Mutating a nanobody against an anti-sigma factor antagonist

The target is an anti-sigma factor antagonist from Eubacteriales Family XIII, Incertae Sedis.

Target sequence: MSLKIQSKFNEELEKWDFVAAGEVDISTAPQLRELLNGAYQEKKADILIHMDDLTYIDSTGLGVIIGAFGRMQENKNKITLINPKENIKKLLSITSLDRILCSEI

Starting nanobody, numbered sequentially along the chain: QVQLQESGGGLVQPGGSLRLSCAASGDGDSDYLMGWYRQAPGHQRELVAVKSEDGFALYTESVKGRFTISRDNARKMVYLQMNSLKPEDTAVYYCNALAGPGKVSRGDFPAYWGQGTQVTVSS

Backbone model:
């Protein structure tokens, strides 16, 4: 219906694992922003966002991810998007954000 | 619904600086993801910098530390300050705005592009 996010710090990788399912748009983007910012404030580390079950993201959602990533760059941390669906891959390719966010796809 | 106009390009020597400007006009909704892209002859258009509404920016690796993207939301302006220019920075630079919420087709994300401004860095 909207957006479901689970987050867990992966002790072996020393990275955050986020699992996002549903849709990121203007109504759900604030939830993503709060969770990303909260995780990073709790522990400064790279964030992996697993997108296997994310069916939609728009420019508002991308802006949230970019804002979080930009904030993390001072500590040389990054956000990596894992397994985006084809529609989301197309958006990332059109904007060329795949070169920054999807290094390991 | 949004029109973008770049300015500020030109010919400079290596090590020089330029400041590009992009004026946005049209649509009243201003929650766009704004960025600068560039395209050299024979190459694909590549991302240079992108800035979200909350003021944080991402840069492609080759320009980090040399280029700074900024926004003046009140004037609907986006800027790219380019310092320590190198010959490989020679390209047509494009301003981009990815449409925000309020105009959405699934699988079709409207993006607005300017006409481009030429930057030439030559010795």
């Amino acid at each position: 219906m909207s957006l479901k996010i689970q987050s867990k710090f992966n002790e072996e990788l020393e990275k955050w694992d986020f699992v996002a399912a549903g849709e990121v748009d203007i109504s759900t983007a604030p939830q993503l922003r709060e969770l990303l910012n909260g995780a990073y404030q709790e522990k400064k580390a790279d964030i992996l966002i697993h997108m296997d079950d994310l069916t939609y993201i728009d420019s508002t959602g991308l802006g949230v991810i970019i804002g979080a990533f930009g904030r993390m760059q001072e500590n040389k941390n990054k956000i990596t998007l894992i397994n985006p669906k084809e529609n989301i891959k197309k958006l990332l390719s059109i904007t060329s954000l795949d070169r920054i966010l999807c290094s390991e796809i | 619904q949004v029109q973008l106009q770049e300015s500020g390009g030109g010919l400079v020597q290596p090590g020089g600086s330029l400041r590009l400007s992009c004026a946005a006009s049209g649509d009243g909704d201003s929650d766009y993801l704004m960025g600068w892209y560039r395209q050299a002859p024979g190459h694909q258009r590549e991302l240079v910098a992108v800035k979200s509404e909350d003021g944080f920016a991402l840069y492609t690796e080759s320009v980090k530390g040399r280029f700074t993207i900024s926004r003046d939301n009140a004037r609907k302006m986006v800027y790219l300050q380019m310092n320590s220019l190198k010959p490989e920075d020679t390209a047509v630079y494009y301003c981009n705005a990815l449409a925000g919420p309020g105009k959405v087709s699934r699988g079709d994300f409207p993006a607005y592009w300017g006409q481009g401004t030429q930057v030439t860095v030559s010795s």

All structures and outcomes here come from computation, and none has been measured experimentally.

Step 1. Problem: How would binding shift if the starting binder, our first baseline, took on Phe56Tyr in CDR2? Solution: It would probably not shift, so the baseline stays. Phenylalanine lies against target Gly67, Gly70 and Arg71. Tyrosine keeps Gly67 and Arg71, while binder Lys64 picks up target Gln73. Either ring seems able to cover this glycine-rich stretch of helix.

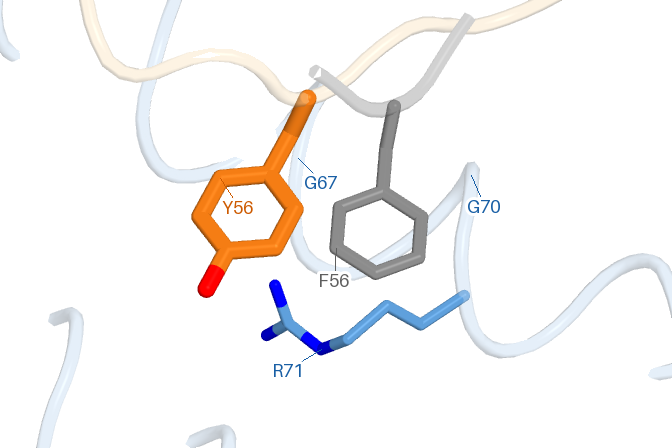
Phe56Tyr beside target Gly67, Gly70 and Arg71, with the old side chain gray, the new one orange and target residues blue. The close-ups each come from a single predicted structure, whose polar contacts are dashed; the text goes by what most predictions agree on, which may be fewer bonds.

Step 2. Problem: What does Leu58Tyr in CDR2 do to complex formation? Solution: Complex formation is predicted to be favored, and this becomes the baseline. Leucine touches target Ile66, Phe69 and Gln73. Tyrosine trades Ile66 for Ile100, and binder Leu33 also loses Ile66. The ring's longer reach may help in this setting, though the exchange of contacts does not clearly explain the gain.

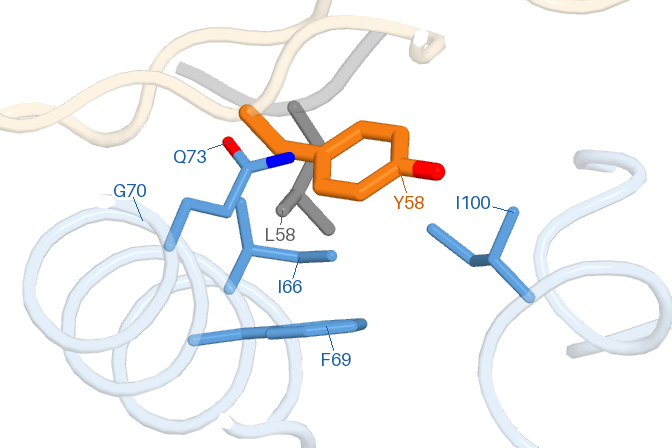
Leu58Tyr with target Ile66, Phe69, Gly70, Gln73 and Ile100.

Step 3. Problem: Is the binder improved by Ser52Pro in CDR2? Solution: It appears so in the prediction, and Pro52 is carried forward. Both residues rest on target Gly63. Binder Phe56 gains Gly70 and loses Gly67, while binder Asp54 gives up its salt bridge to Arg71. Proline may stiffen the loop and offer a less polar face to the helix.

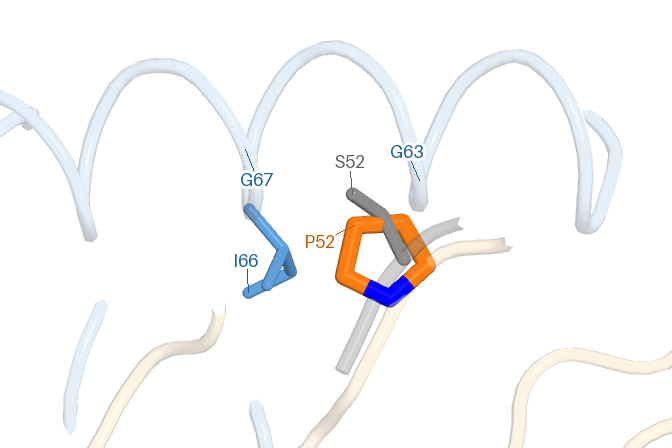
Ser52Pro near target Gly63, Ile66 and Gly67.

Step 4. Problem: Do Asp31Val and Leu33Lys, both in CDR1, leave binding better or worse than the baseline? Solution: Far worse, by prediction, and both are dropped. Originally Asp31 grazes target Ser59, and Leu33 grazes Ser59, Leu62, Gly63 and Leu97. The variant cannot be placed reliably on the target. A charged lysine beside leucines could be costly, but the two mutations are not separated.

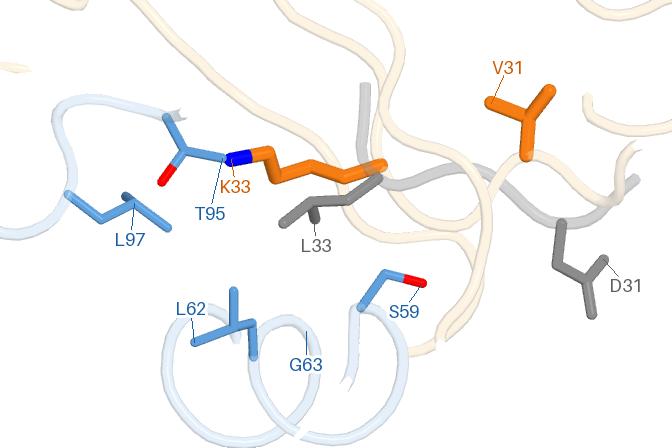
Leu33Lys and Asp31Val laid onto the earlier pose, near target Ser59, Leu62, Gly63, Thr95 and Leu97.

Step 5. Problem: How would binding respond to Ser105Pro in CDR3? Solution: It would probably stay the same, and Ser105 remains. Neither residue makes lasting contact with the target, and any stiffening of the loop brings no evident benefit.

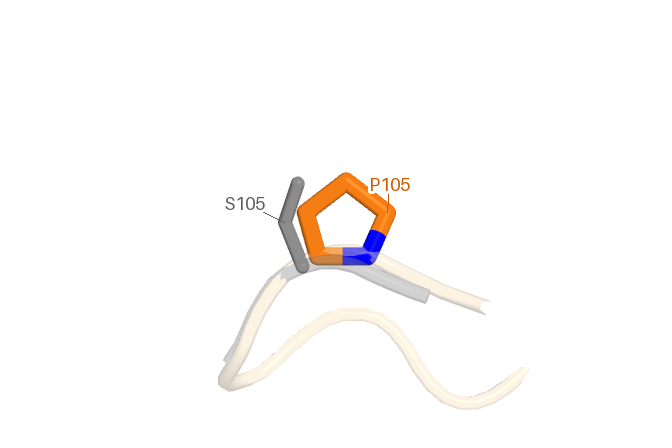
Ser105Pro, with no target residue close enough to draw.

Step 6. Problem: What is the outcome of Ser30Arg in CDR1 for complex formation? Solution: It is predicted to be unaffected, so the baseline stands. Like serine, arginine finds no steady partner on the target, which presumably leaves its charge with little to do.

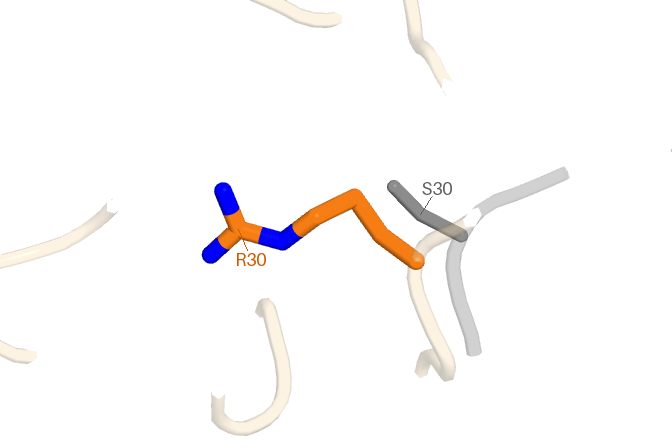
Ser30Arg, with no target residue within drawing range.

Step 7. Problem: Is the binder improved by Tyr59His in CDR2 together with Phe109Tyr in CDR3? Solution: It appears not; predicted binding holds level, and neither is kept. Binder residue 59 hydrogen-bonds to target Gln73 through its backbone, which histidine preserves. Phe109 touches target Tyr56, Asp58 and Leu91, whereas Tyr109 retains only Leu91. New contacts from binder Phe56 to Gly67 and binder Glu61 to Gln73 may compensate.

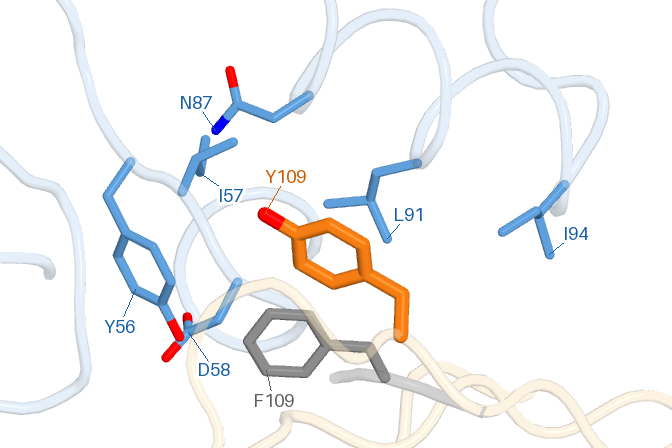
Phe109Tyr among target Tyr56, Ile57, Asp58, Asn87, Leu91 and Ile94.

Step 8. Problem: Does Phe56Tyr, now alongside Tyr58 and Pro52, leave binding better or worse? Solution: Neither; modelled binding looks about equal, and Phe56 stays. Tyrosine adds target Gly67 to the existing contacts with Gly70 and Arg71. As in step 1, the ring seems to do the work, with no benefit from the hydroxyl.

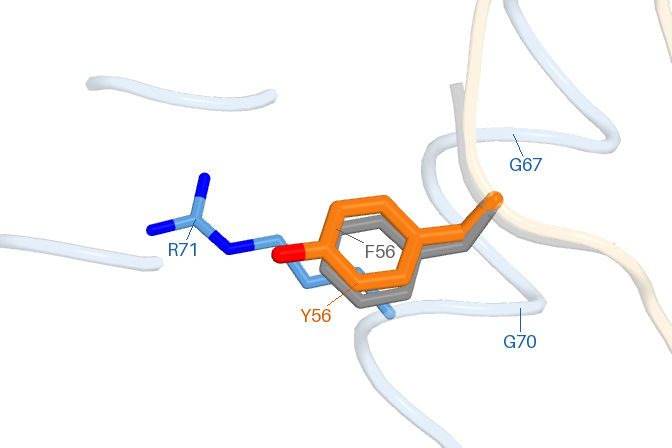
Phe56Tyr against target Gly67, Gly70 and Arg71.

Step 9. Problem: How would binding shift with Pro52Ser in CDR2 and Gly100Gln in CDR3? Solution: It would likely weaken, so the pair is discarded. Serine still meets target Gly63, and glutamine, like glycine, only brushes target Ser59. Binder Lys64 loses Gln73. Undoing step 3 could account for the decline, leaving the effect of glutamine unknown.

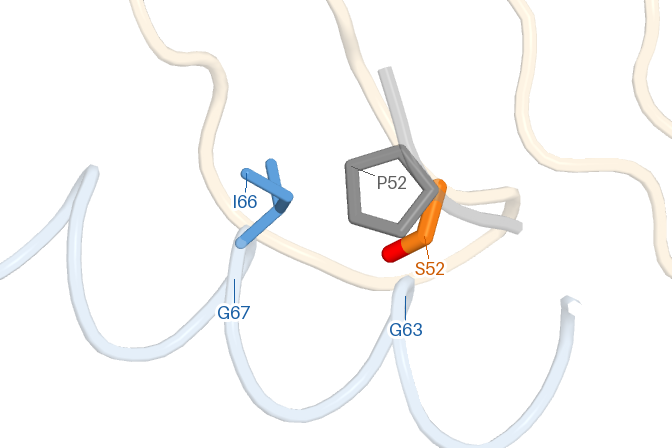
Pro52Ser beside target Gly63, Ile66 and Gly67.

Step 10. Problem: What do Tyr59Glu in CDR2 and Arg106Asp in CDR3 do to complex formation? Solution: It is predicted to be disfavored, and the baseline is retained. Glu59 keeps the backbone bond to target Gln73, which binder Glu61 now also reaches. Arg106 forms salt bridges with target Glu23 and Asp25 and leans on target Tyr56; aspartate loses all this, and binder Pro101 leaves target Asp58. Reversing the charge beside an acidic patch is a plausible cause, though this pair cannot establish it.

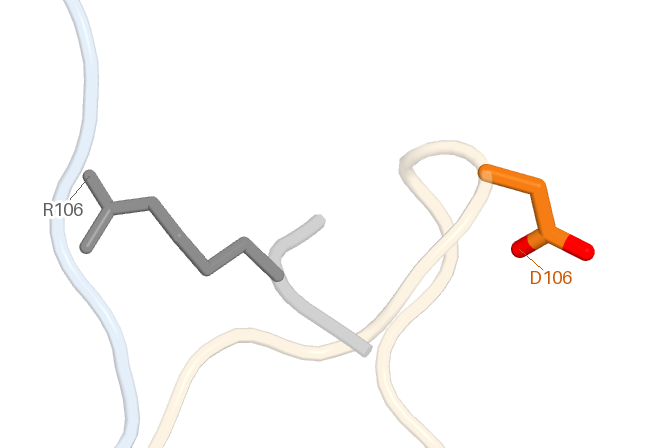
Arg106Asp, with the old binder laid onto the new pose and no target residue close enough to draw.

Step 11. Problem: Is the binder improved by Val50Asp in CDR2? Solution: It appears not; predicted binding worsens sharply, and Val50 stays. Valine sits against target Ile66, while the aspartate variant has no dependable binding arrangement. Burying a carboxylate against hydrocarbon probably strips away its water with nothing in return.

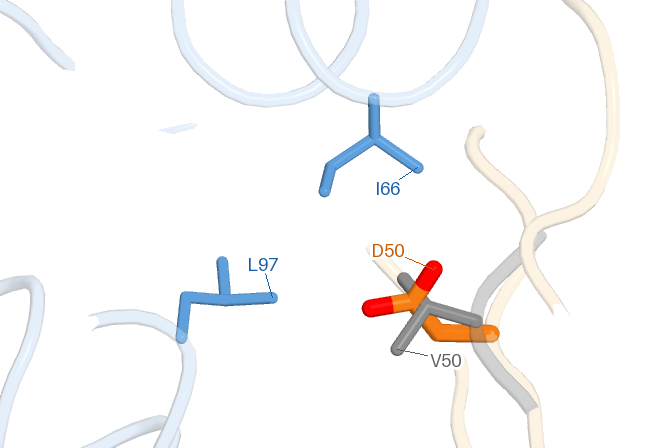
Val50Asp laid onto the earlier pose, near target Ile66 and Leu97.

Step 12. Problem: Does Leu98Asp in CDR3 leave binding better or worse than the baseline? Solution: Worse, in the model, so Leu98 is kept. Leucine nestles against target Ser59, Leu91 and Thr95. With aspartate, the binder docks differently and forms salt bridges to target Arg33 and Arg71. The original site seems to need a nonpolar side chain, and the new ion pairs do not make up for it.

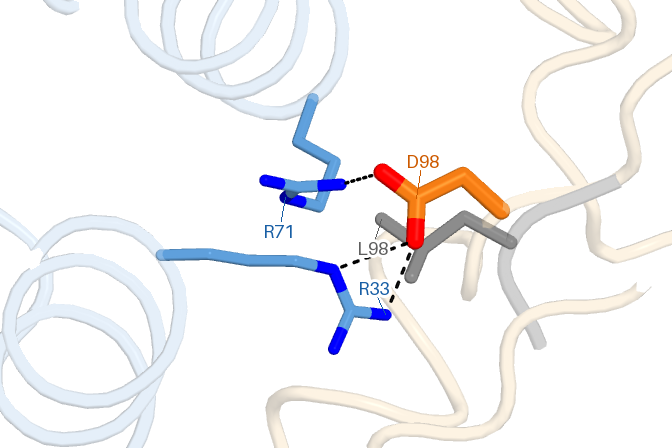
Leu98Asp with target Arg33 and Arg71, the old binder laid onto the new pose.

Step 13. Problem: How would binding shift if the binder took on Tyr58Leu? Solution: It would probably not shift, so Tyr58 remains. Leucine holds tyrosine's contacts with target Phe69, Gln73 and Ile100 and adds Ile66, while binder Leu33 gains Leu62 and Ile66. With Pro52 present, leucine also reaches Ile100, which may be why tyrosine's advantage from step 2 has faded.

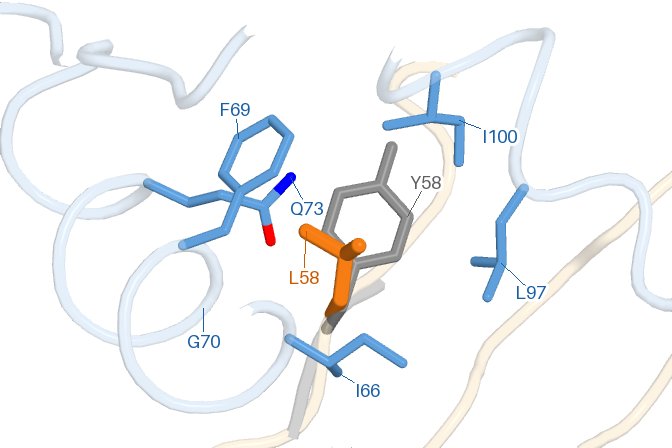
Tyr58Leu with target Ile66, Phe69, Gly70, Gln73, Leu97 and Ile100.

Step 14. Problem: What does Arg106Ile do to complex formation? Solution: It is predicted to be disfavored, and arginine stays. Isoleucine touches target Asn87 but forfeits the salt bridges to Glu23 and Asp25 and the contact with target Tyr56. Binder Pro101 again loses target Asp58. Removing arginine is costly even without introducing an acid, suggesting that its positive charge and reach matter.

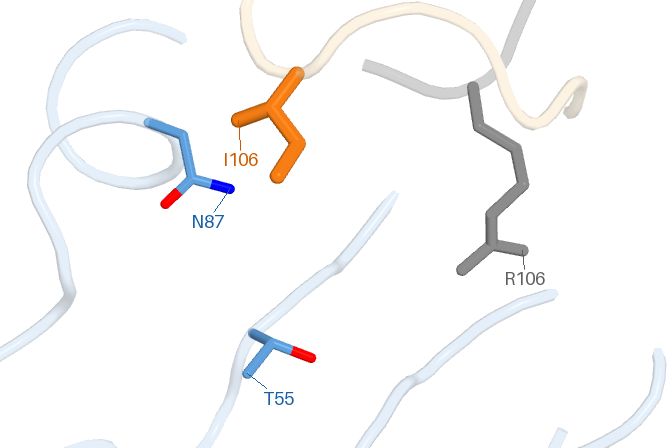
Arg106Ile near target Thr55 and Asn87, the old binder laid onto the new pose.

Step 15. Problem: Is the binder improved by Tyr58Leu combined with Gly107His in CDR3? Solution: The prediction says so, and both enter the baseline. Leu58 again adds target Ile66, as does binder Leu33. Where glycine only skims target Tyr56, histidine settles against it, and the backbone of binder Arg106 gains a hydrogen bond to that tyrosine. Since Tyr58Leu alone is neutral in step 13, histidine probably supplies the gain.

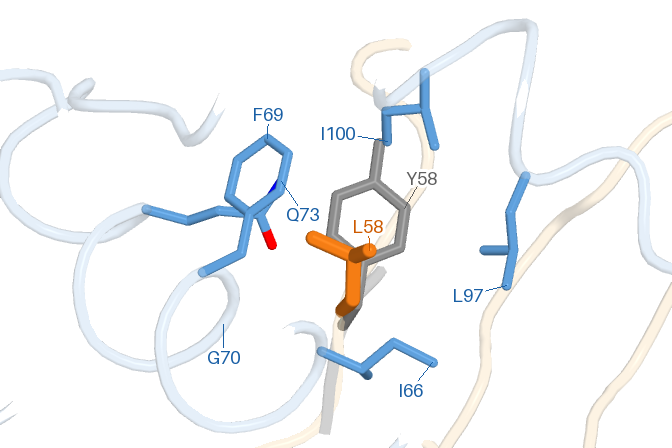
Tyr58Leu among target Ile66, Phe69, Gly70, Gln73, Leu97 and Ile100.

Step 16. Problem: Does Tyr32Asp in CDR1 leave binding better or worse? Solution: Neither; computed binding is about equal, and Tyr32 stays. Tyrosine has no stable contact, whereas aspartate hydrogen-bonds to target Ser59 and Thr60, and binder Leu33 gains Gly63. The new bonds may merely replace bonds to water.

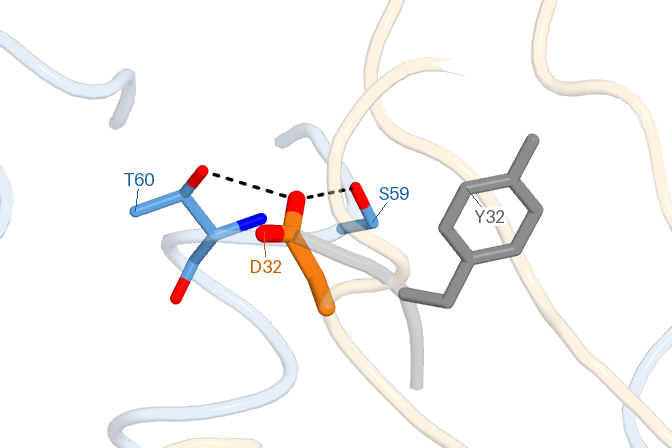
Tyr32Asp beside target Ser59 and Thr60.

Step 17. Problem: How would binding respond to His107Ala? Solution: It would likely weaken, so histidine is retained. Alanine loses hold of target Tyr56, and the backbone bond from binder Arg106 goes too. A methyl group seems too small to replace the ring.

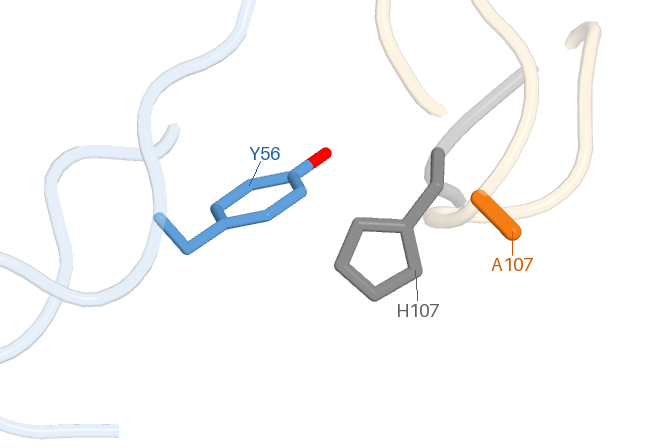
His107Ala next to target Tyr56.

Step 18. Problem: What does Leu33Ile in CDR1 do to complex formation? Solution: It is predicted to be favored, making this the baseline. Both isomers touch target Ser59, Leu62 and Ile66. Binder Leu47 gains target Leu97, while binder Leu98 loses Ser59. Isoleucine's branching may fit more snugly, but the contacts alone do not explain the gain.

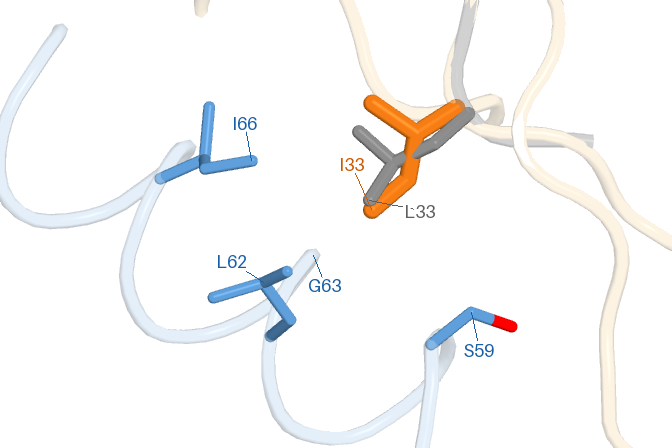
Leu33Ile with target Ser59, Leu62, Gly63 and Ile66.

Step 19. Problem: Is the binder improved by His107Gly? Solution: It appears not; predicted binding worsens, and His107 stays. Glycine makes only glancing contact with target Tyr56, and binder Arg106 again loses its backbone bond. Together with alanine, this suggests that the histidine side chain helps seat the loop.

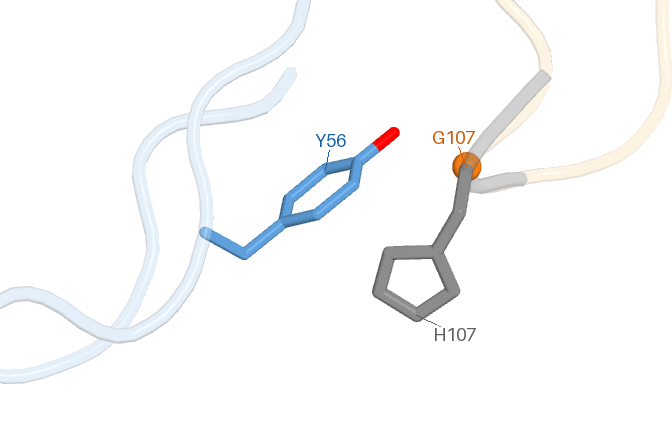
His107Gly beside target Tyr56.

The best design comes from step 18 and differs from the start by Leu33Ile, Ser52Pro and Gly107His, with position 58 back at leucine. It is predicted to bind far better than the start, with a confidently modelled interface.

Final sequence: QVQLQESGGGLVQPGGSLRLSCAASGDGDSDYIMGWYRQAPGHQRELVAVKPEDGFALYTESVKGRFTISRDNARKMVYLQMNSLKPEDTAVYYCNALAGPGKVSRHDFPAYWGQGTQVTVSS

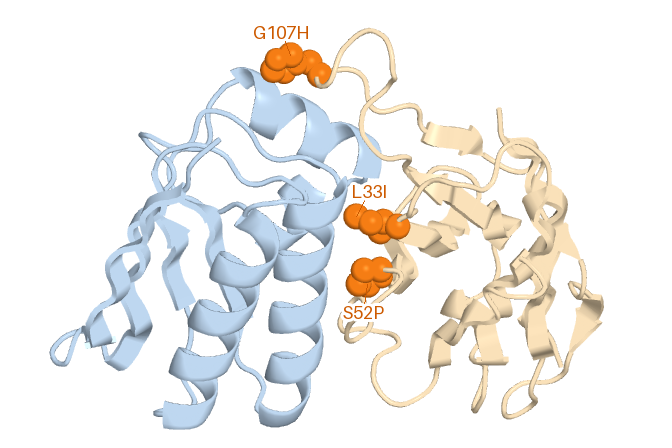
The final complex, with the target pale blue, the binder pale orange and side chains that differ from the start as orange spheres.

For this target, the predictions favor nonpolar cover over its helices. Binder Ile33, Val50 and Pro52 gather around target Ile66, and binder Leu98 meets Leu91 and Thr95. Either phenylalanine or tyrosine serves at binder position 56, and leucine or tyrosine at 58. The framework adds hydrogen bonds from Tyr37 to the backbone of target Thr95 and from Gln44 to target Arg99.

Around target Tyr56 and Glu23, the predictions favor a long, positive arginine at binder position 106 and a histidine ring at 107, with Phe109 packed alongside. They disfavor aspartate at binder positions 50 and 98, replacing Arg106, shrinking His107, and the pairing of Val31 with Lys33. The mutations at binder positions 30, 32 and 105 bring no predicted benefit, even where they add hydrogen bonds.